Client: A tryptophan near the end of the target, Bartonella lysozyme, lies against two helices of my 71-residue minibinder.

The target is MRKISKEGLALIKQWEGLRLHAYEDAIGVWTIDYGHAVQAGEPIIQEGMKIIESQTETILEQDLKQFESTVEQAVTVPLTDQQFATLVSFCYNVGAEAFCNSTLLKKLNKGDYEFVLAELQKWISAGGKRL

The starting binder is DEELRREIEDLIKDAKEVIEMLKENGVDEIIIEKAELDYNEALRQYRNGEASLWASRRRLRRILFRAIAQQ

Modelled complex:
Amino acid sequence: MRKISKEGLALIKQWEGLRLHAYEDAIGVWTIDYGHAVQAGEPIIQEGMKIIESQTETILEQDLKQFESTVEQAVTVPLTDQQFATLVSFCYNVGAEAFCNSTLLKKLNKGDYEFVLAELQKWISAGGKRL
Amino acid sequence: DEELRREIEDLIKDAKEVIEMLKENGVDEIIIEKAELDYNEALRQYRNGEASLWASRRRLRRILFRAIAQQ
């Protein structure tokens, strides 16, 4: 199973932001860390819950496994480590179903990927500015 | 908090623009309707203070990226 690079993991951390104290997301789901919530599995998050910094990366790495698997299985073209991390970050943000059904994935698998990946990298690393 | 609000305002603008581009490009009307409903609900939550700034940024970012994925 392909895993994102350390550089890719750092990018996700920077763009997601870290919360050590549980908060409710927009639909009332308890969330912590870099976006960890009940649908990702353990730890199960509830009001008042806290984590410490030594736990944060392990939780994120665990949560990313399903998205790493999704990208690896869905993308049929070769990817650099940076391109893989970009797509994993995108999949993490939109959800696996939306990623797999996207026009973006279809274009990528046709080999039209240098421009599409460059646009995604720009959105993820630069705070989401459109050209 | 000031920087986070600025990020949210940028996301609001960008998400609106990408959704409008989907209309111009003839994307399925059902996809556009779902995006607009989610966008309008997220905007209302943010402006009414019904969600934390982190939650609003996360929701709007998801809306934007889902719209980008349909281009």

Consultant: That is target W123, touched by binder D14, L64, F65 and I68. Every structure and outcome here comes from a computational prediction, and none from an experiment. Each mutant is compared with the parent, the best design so far.

Client: Binder R66, in helix 3, touches target V94 and hydrogen-bonds to its backbone. What does R66->V do?

Consultant: It is predicted to be tolerated, without gain, so the parent stays. Valine still touches V94, suggesting the hydrogen bond is dispensable.

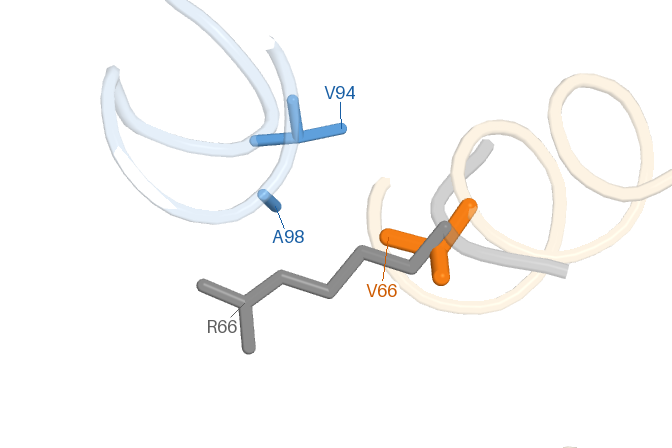
R66->V beside target V94 and A98, with the old side chain gray, the new one orange and target residues blue. Throughout, dashed lines are the polar contacts of just the one model drawn; the text follows the consensus of the predictions, so the two can differ.

Client: And S52->N, where the binder's loop serine grazes target Y23 and E24?

Consultant: It is a far poorer predicted binder, with no reliable placement on the target. Such faint contacts don't explain that; serine may support the loop's shape.

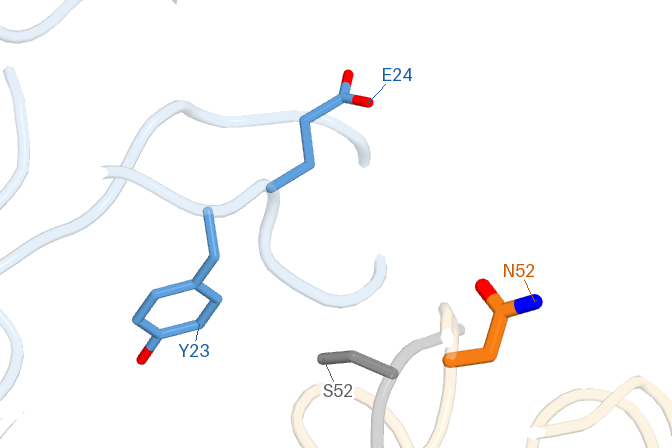
S52->N overlaid on the parent's pose, near target Y23 and E24.

Client: What about D10->A, F65->Y and A69->E? Binder D10 has no stable contact. F65 nestles among target W15, F90, N93, W123 and I124, while A69 touches F90 and bonds backbone to backbone with T103 and L104.

Consultant: Together they are predicted to be severely damaging, and no convincing complex forms. A hydroxyl or a charge may suit these largely nonpolar surroundings badly, but no single mutation can be blamed.

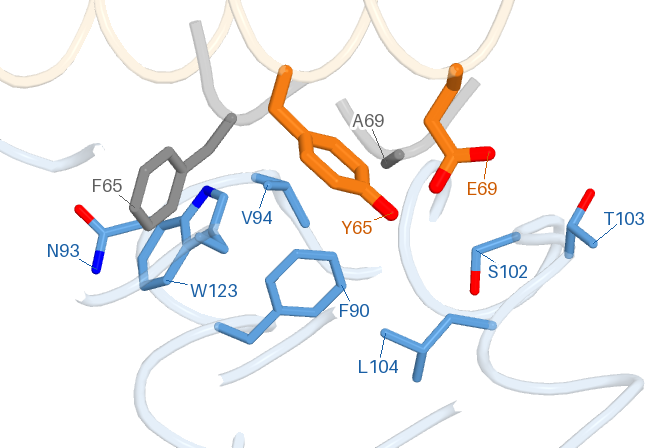
F65->Y and A69->E among target F90, N93, T103, L104 and W123.

Client: Binder M21, in helix 1, has no lasting target contact. How does M21->R fare?

Consultant: It outperforms in silico and becomes the parent. Arginine finds no steady partner either, so the cause is unclear. Elsewhere, binder A69 gains packing against target L104 and Q70 bonds to target T103, while R62 loses its bond to target N93.

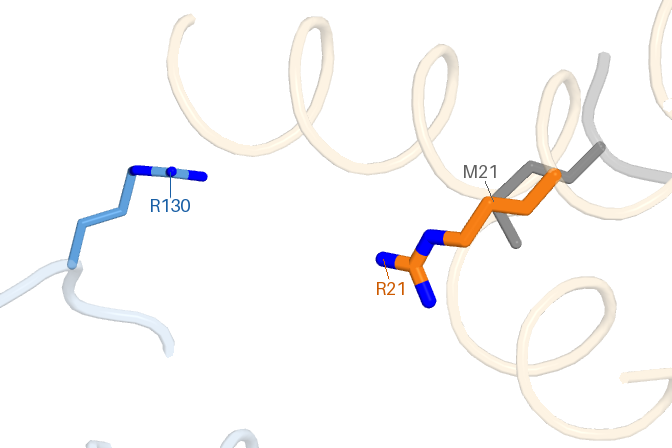
M21->R near target R130.

Client: What of E3->D with I68->V? Binder E3 brushes target K129, and I68 rests on W123.

Consultant: The pair is superior by the score, and both are kept. D3 has no stable contact, and V68 stays on W123. Binder V18 now reaches W123 too, and R61 trades packing on target W15 for a salt bridge with E16. The smaller valine may let the helices settle differently.

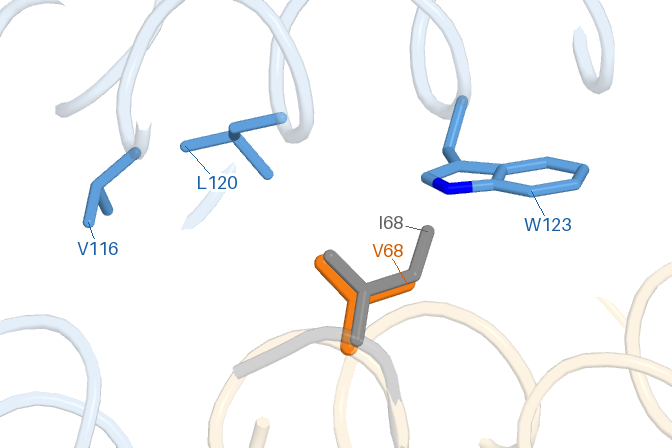
I68->V beside target V116, L120 and W123.

Client: Binder R57 bonds to the backbone of target W15 and E16, and R61 has that salt bridge. What happens with R57->N and R61->M?

Consultant: They are computed to be strongly unfavorable, leaving no dependable pose. Removing two positive charges near the acidic E16 is a plausible cause.

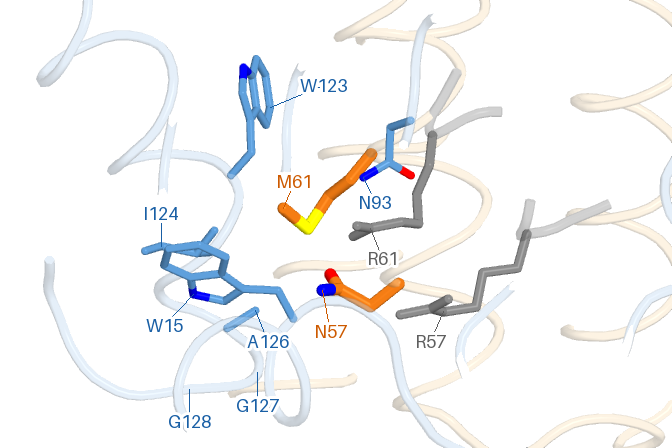
R57->N and R61->M near target W15, N93, W123 and G127.

Client: In this parent, binder R62 again bonds to the backbone of target N93. And R62->K?

Consultant: It is level by the score and is not adopted. Lysine only skims N93, so that bond seems to matter little.

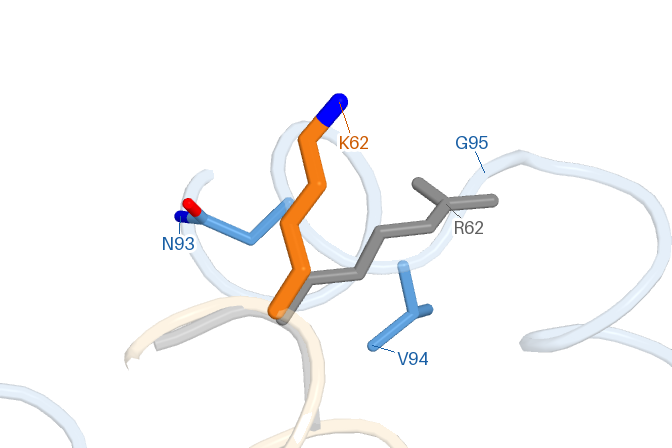
R62->K beside target N93, V94 and G95.

Client: Binder D14 lies against target W123. What does D14->K change?

Consultant: The charge reversal is computed to be neutral, and the parent stands. Lysine also lies against the ring, suggesting that charge is secondary here.

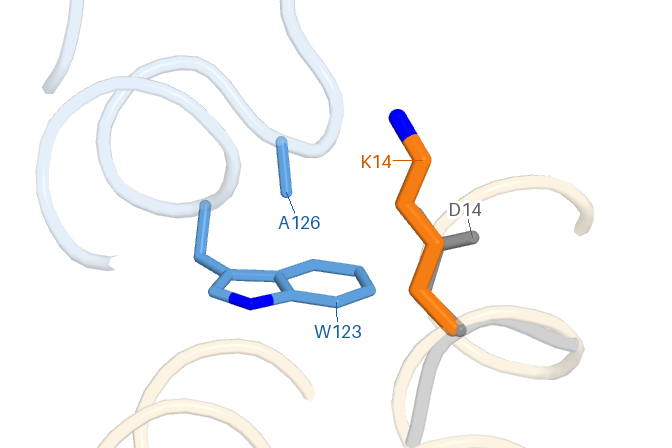
D14->K beside target W123 and A126.

Client: How about the reversal D3->E, given that binder D3 has no steady partner?

Consultant: It underperforms in silico, so aspartate stays and apparently contributed to the earlier gain. Glutamate has no partner either, but binder V18 and V68 lose contact with target W123, pointing to an indirect effect.

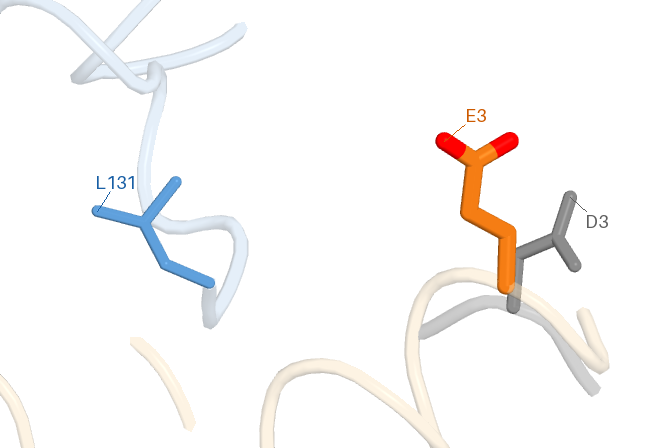
D3->E near target L131.

Client: Binder Q45, in helix 2, hydrogen-bonds to the backbone of target A26. What about Q45->F?

Consultant: It is far inferior by the score. Phenylalanine cannot make that bond and leans on target D25, while binder A55 and R59 lose their contacts with D25 and A26. The ring probably crowds this edge of the site.

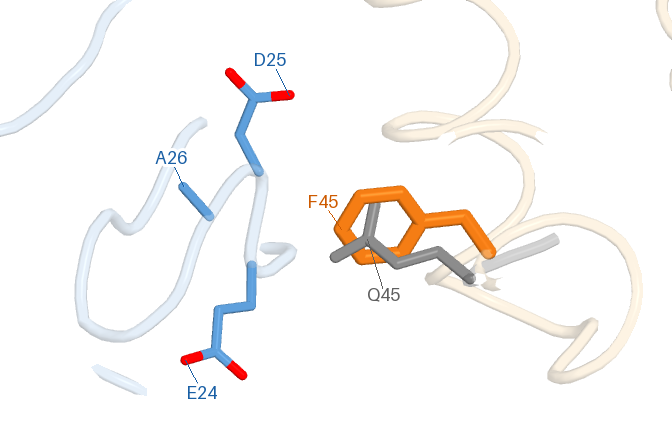
Q45->F near target E24, D25 and A26, with the parent overlaid on the mutant's pose.

Client: And A55->R, R58->V and R61->Q together? Binder A55 touches target D25, R58 bonds to the backbone of target G35, and R61 pairs with E16.

Consultant: That mutant is a much poorer predicted binder. R55 gains backbone bonds to target E24 and D25, but V58 loses contact and Q61 only grazes its neighbors. The two lost arginines probably outweigh the new one, though their effects are not separated.

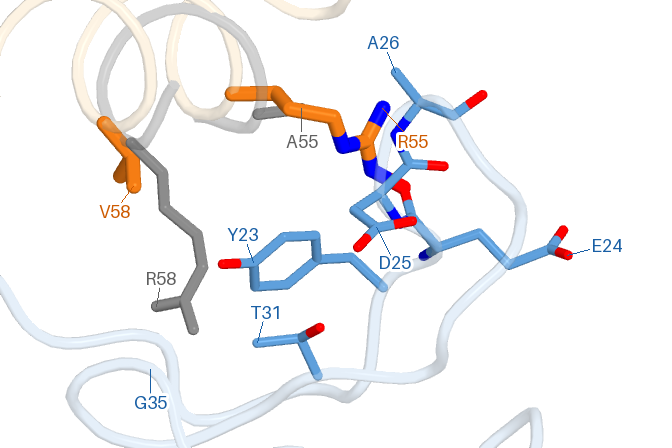
A55->R and R58->V near target E24, D25, A26 and G35.

Client: The binder's terminal Q71 bonds through its backbone to target K107. What does Q71->L do?

Consultant: It is predicted to be advantageous and is carried forward. Leucine keeps that bond and adds packing against target F115 and E119, likely covering nonpolar surface that glutamine left open.

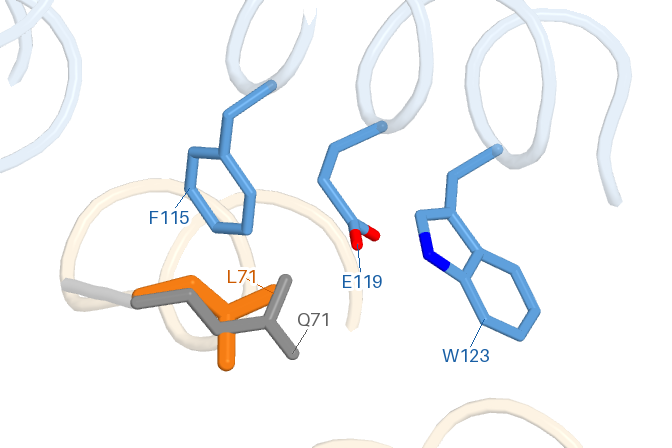
Q71->L beside target F115, E119 and W123.

Client: What about A55->Q alone, where the binder's alanine meets target D25?

Consultant: It is computed to be unfavorable. Glutamine still touches D25, but binder R58 loses its bond to target G35, and binder D10 its salt bridge with R130. The longer side chain may shift the binder.

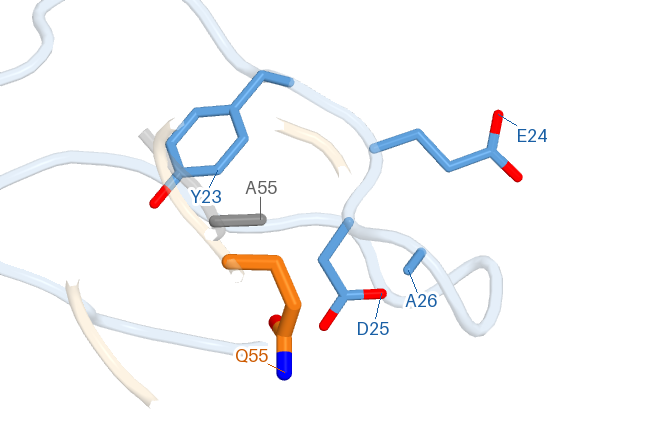
A55->Q beside target Y23, E24, D25 and A26.

Client: How do E7->R, Q45->V and R59->Q fare? Binder E7 touches target G127, while Q45 now just brushes target A26 and R59 rests on it.

Consultant: The trio outperforms in silico and becomes the parent. R7 bonds to the backbone of G127 and lies along target G127, G128 and K129. V45 has no stable contact, and Q59 stays on A26. Arginine suits the exposed carbonyls of a glycine-rich loop, which may explain the gain, but the credit belongs to the set.

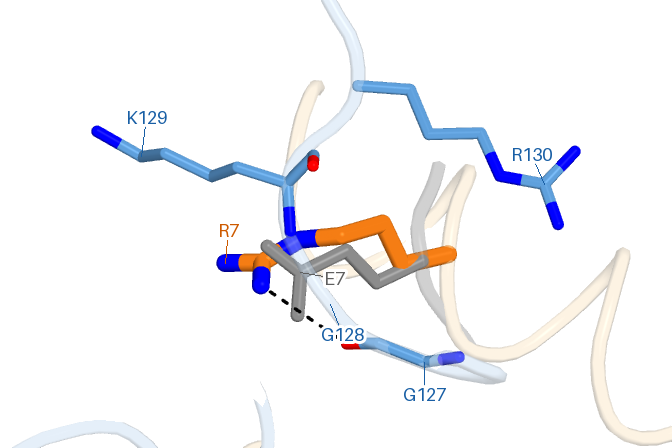
E7->R along target G127, G128, K129 and R130.

Client: And D14->W with Q70->S? Binder D14 touches target W123, and Q70 bonds to target T103.

Consultant: They are predicted to be very damaging. W14 still meets W123, but S70 hardly reaches T103, and binder R7 and L11 lose packing on the target's A126 to G128 loop. The added bulk, the lost bond or both could be responsible.

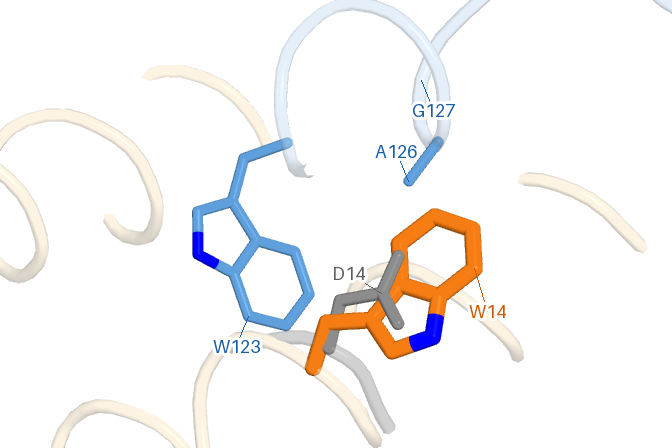
D14->W beside target W123, A126 and G127.

Client: Binder L71 sits against target F115 and E119. What does L71->V do?

Consultant: It is inferior by the score. Valine keeps F115 and the backbone bond to K107 but loses E119, probably because it is shorter.

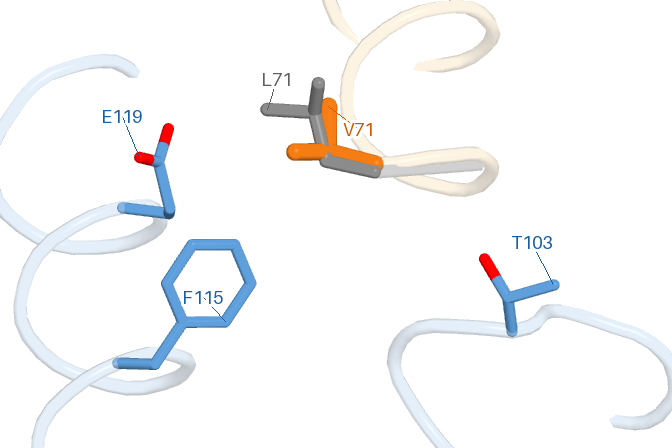
L71->V near target T103, F115 and E119.

Client: What of A69->P? That binder alanine touches target F90 and has backbone bonds to T103 and L104.

Consultant: It underperforms badly in silico. Proline retains F90 and a bond to T103, but the L104 bond disappears, as do binder R58's contacts with target G35. Lacking an amide hydrogen, proline probably distorts the end of helix 3.

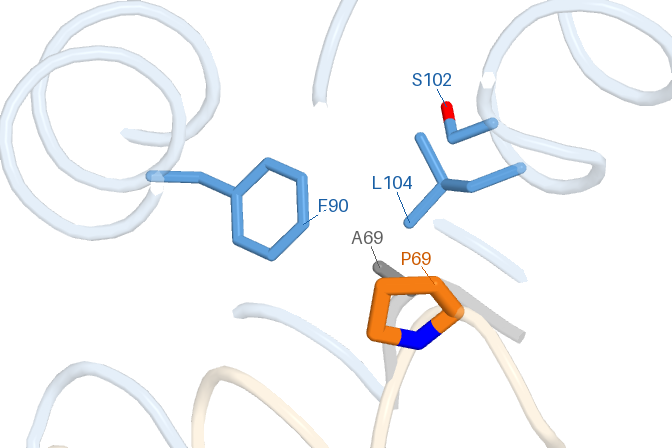
A69->P beside target F90, S102 and L104.

Client: Which design comes out best?

Consultant: The one carrying E3->D, E7->R, M21->R, Q45->V, R59->Q, I68->V and Q71->L. It is a far better predicted binder than the start, with a confidently modelled interface in which binder R21 now forms a salt bridge with target E119, although it also sits near the like-charged K122.

Its sequence is DEDLRRRIEDLIKDAKEVIERLKENGVDEIIIEKAELDYNEALRVYRNGEASLWASRRQLRRILFRAVAQL

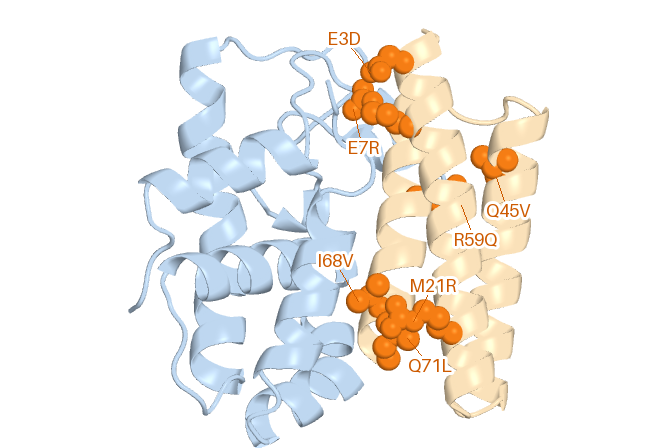
The final complex, with the target pale blue, the binder pale orange and side chains that differ from the start as orange spheres.

Client: So what does this target want from a binder?

Consultant: The predictions favor a nonpolar face on helix 3, with binder L64, F65, V68 and A69 covering target W123 and F90, and leucine at 71 reaching F115 and E119. They also favor arginines at binder 7, 57, 58 and 61, which engage the target's backbone and E16, although these were only changed in groups. Away from the main contacts, they prefer aspartate at binder 3 and serine at 52.

Lysine at binder 14 or 62 and valine at 66 appear tolerated. The predictions argue against proline at 69, an aromatic ring at 45 and a longer side chain at 55. On the weaker evidence of combined mutations, they also disfavor added polarity at 65 and 69, and bulk at 14 alongside a shortened residue 70.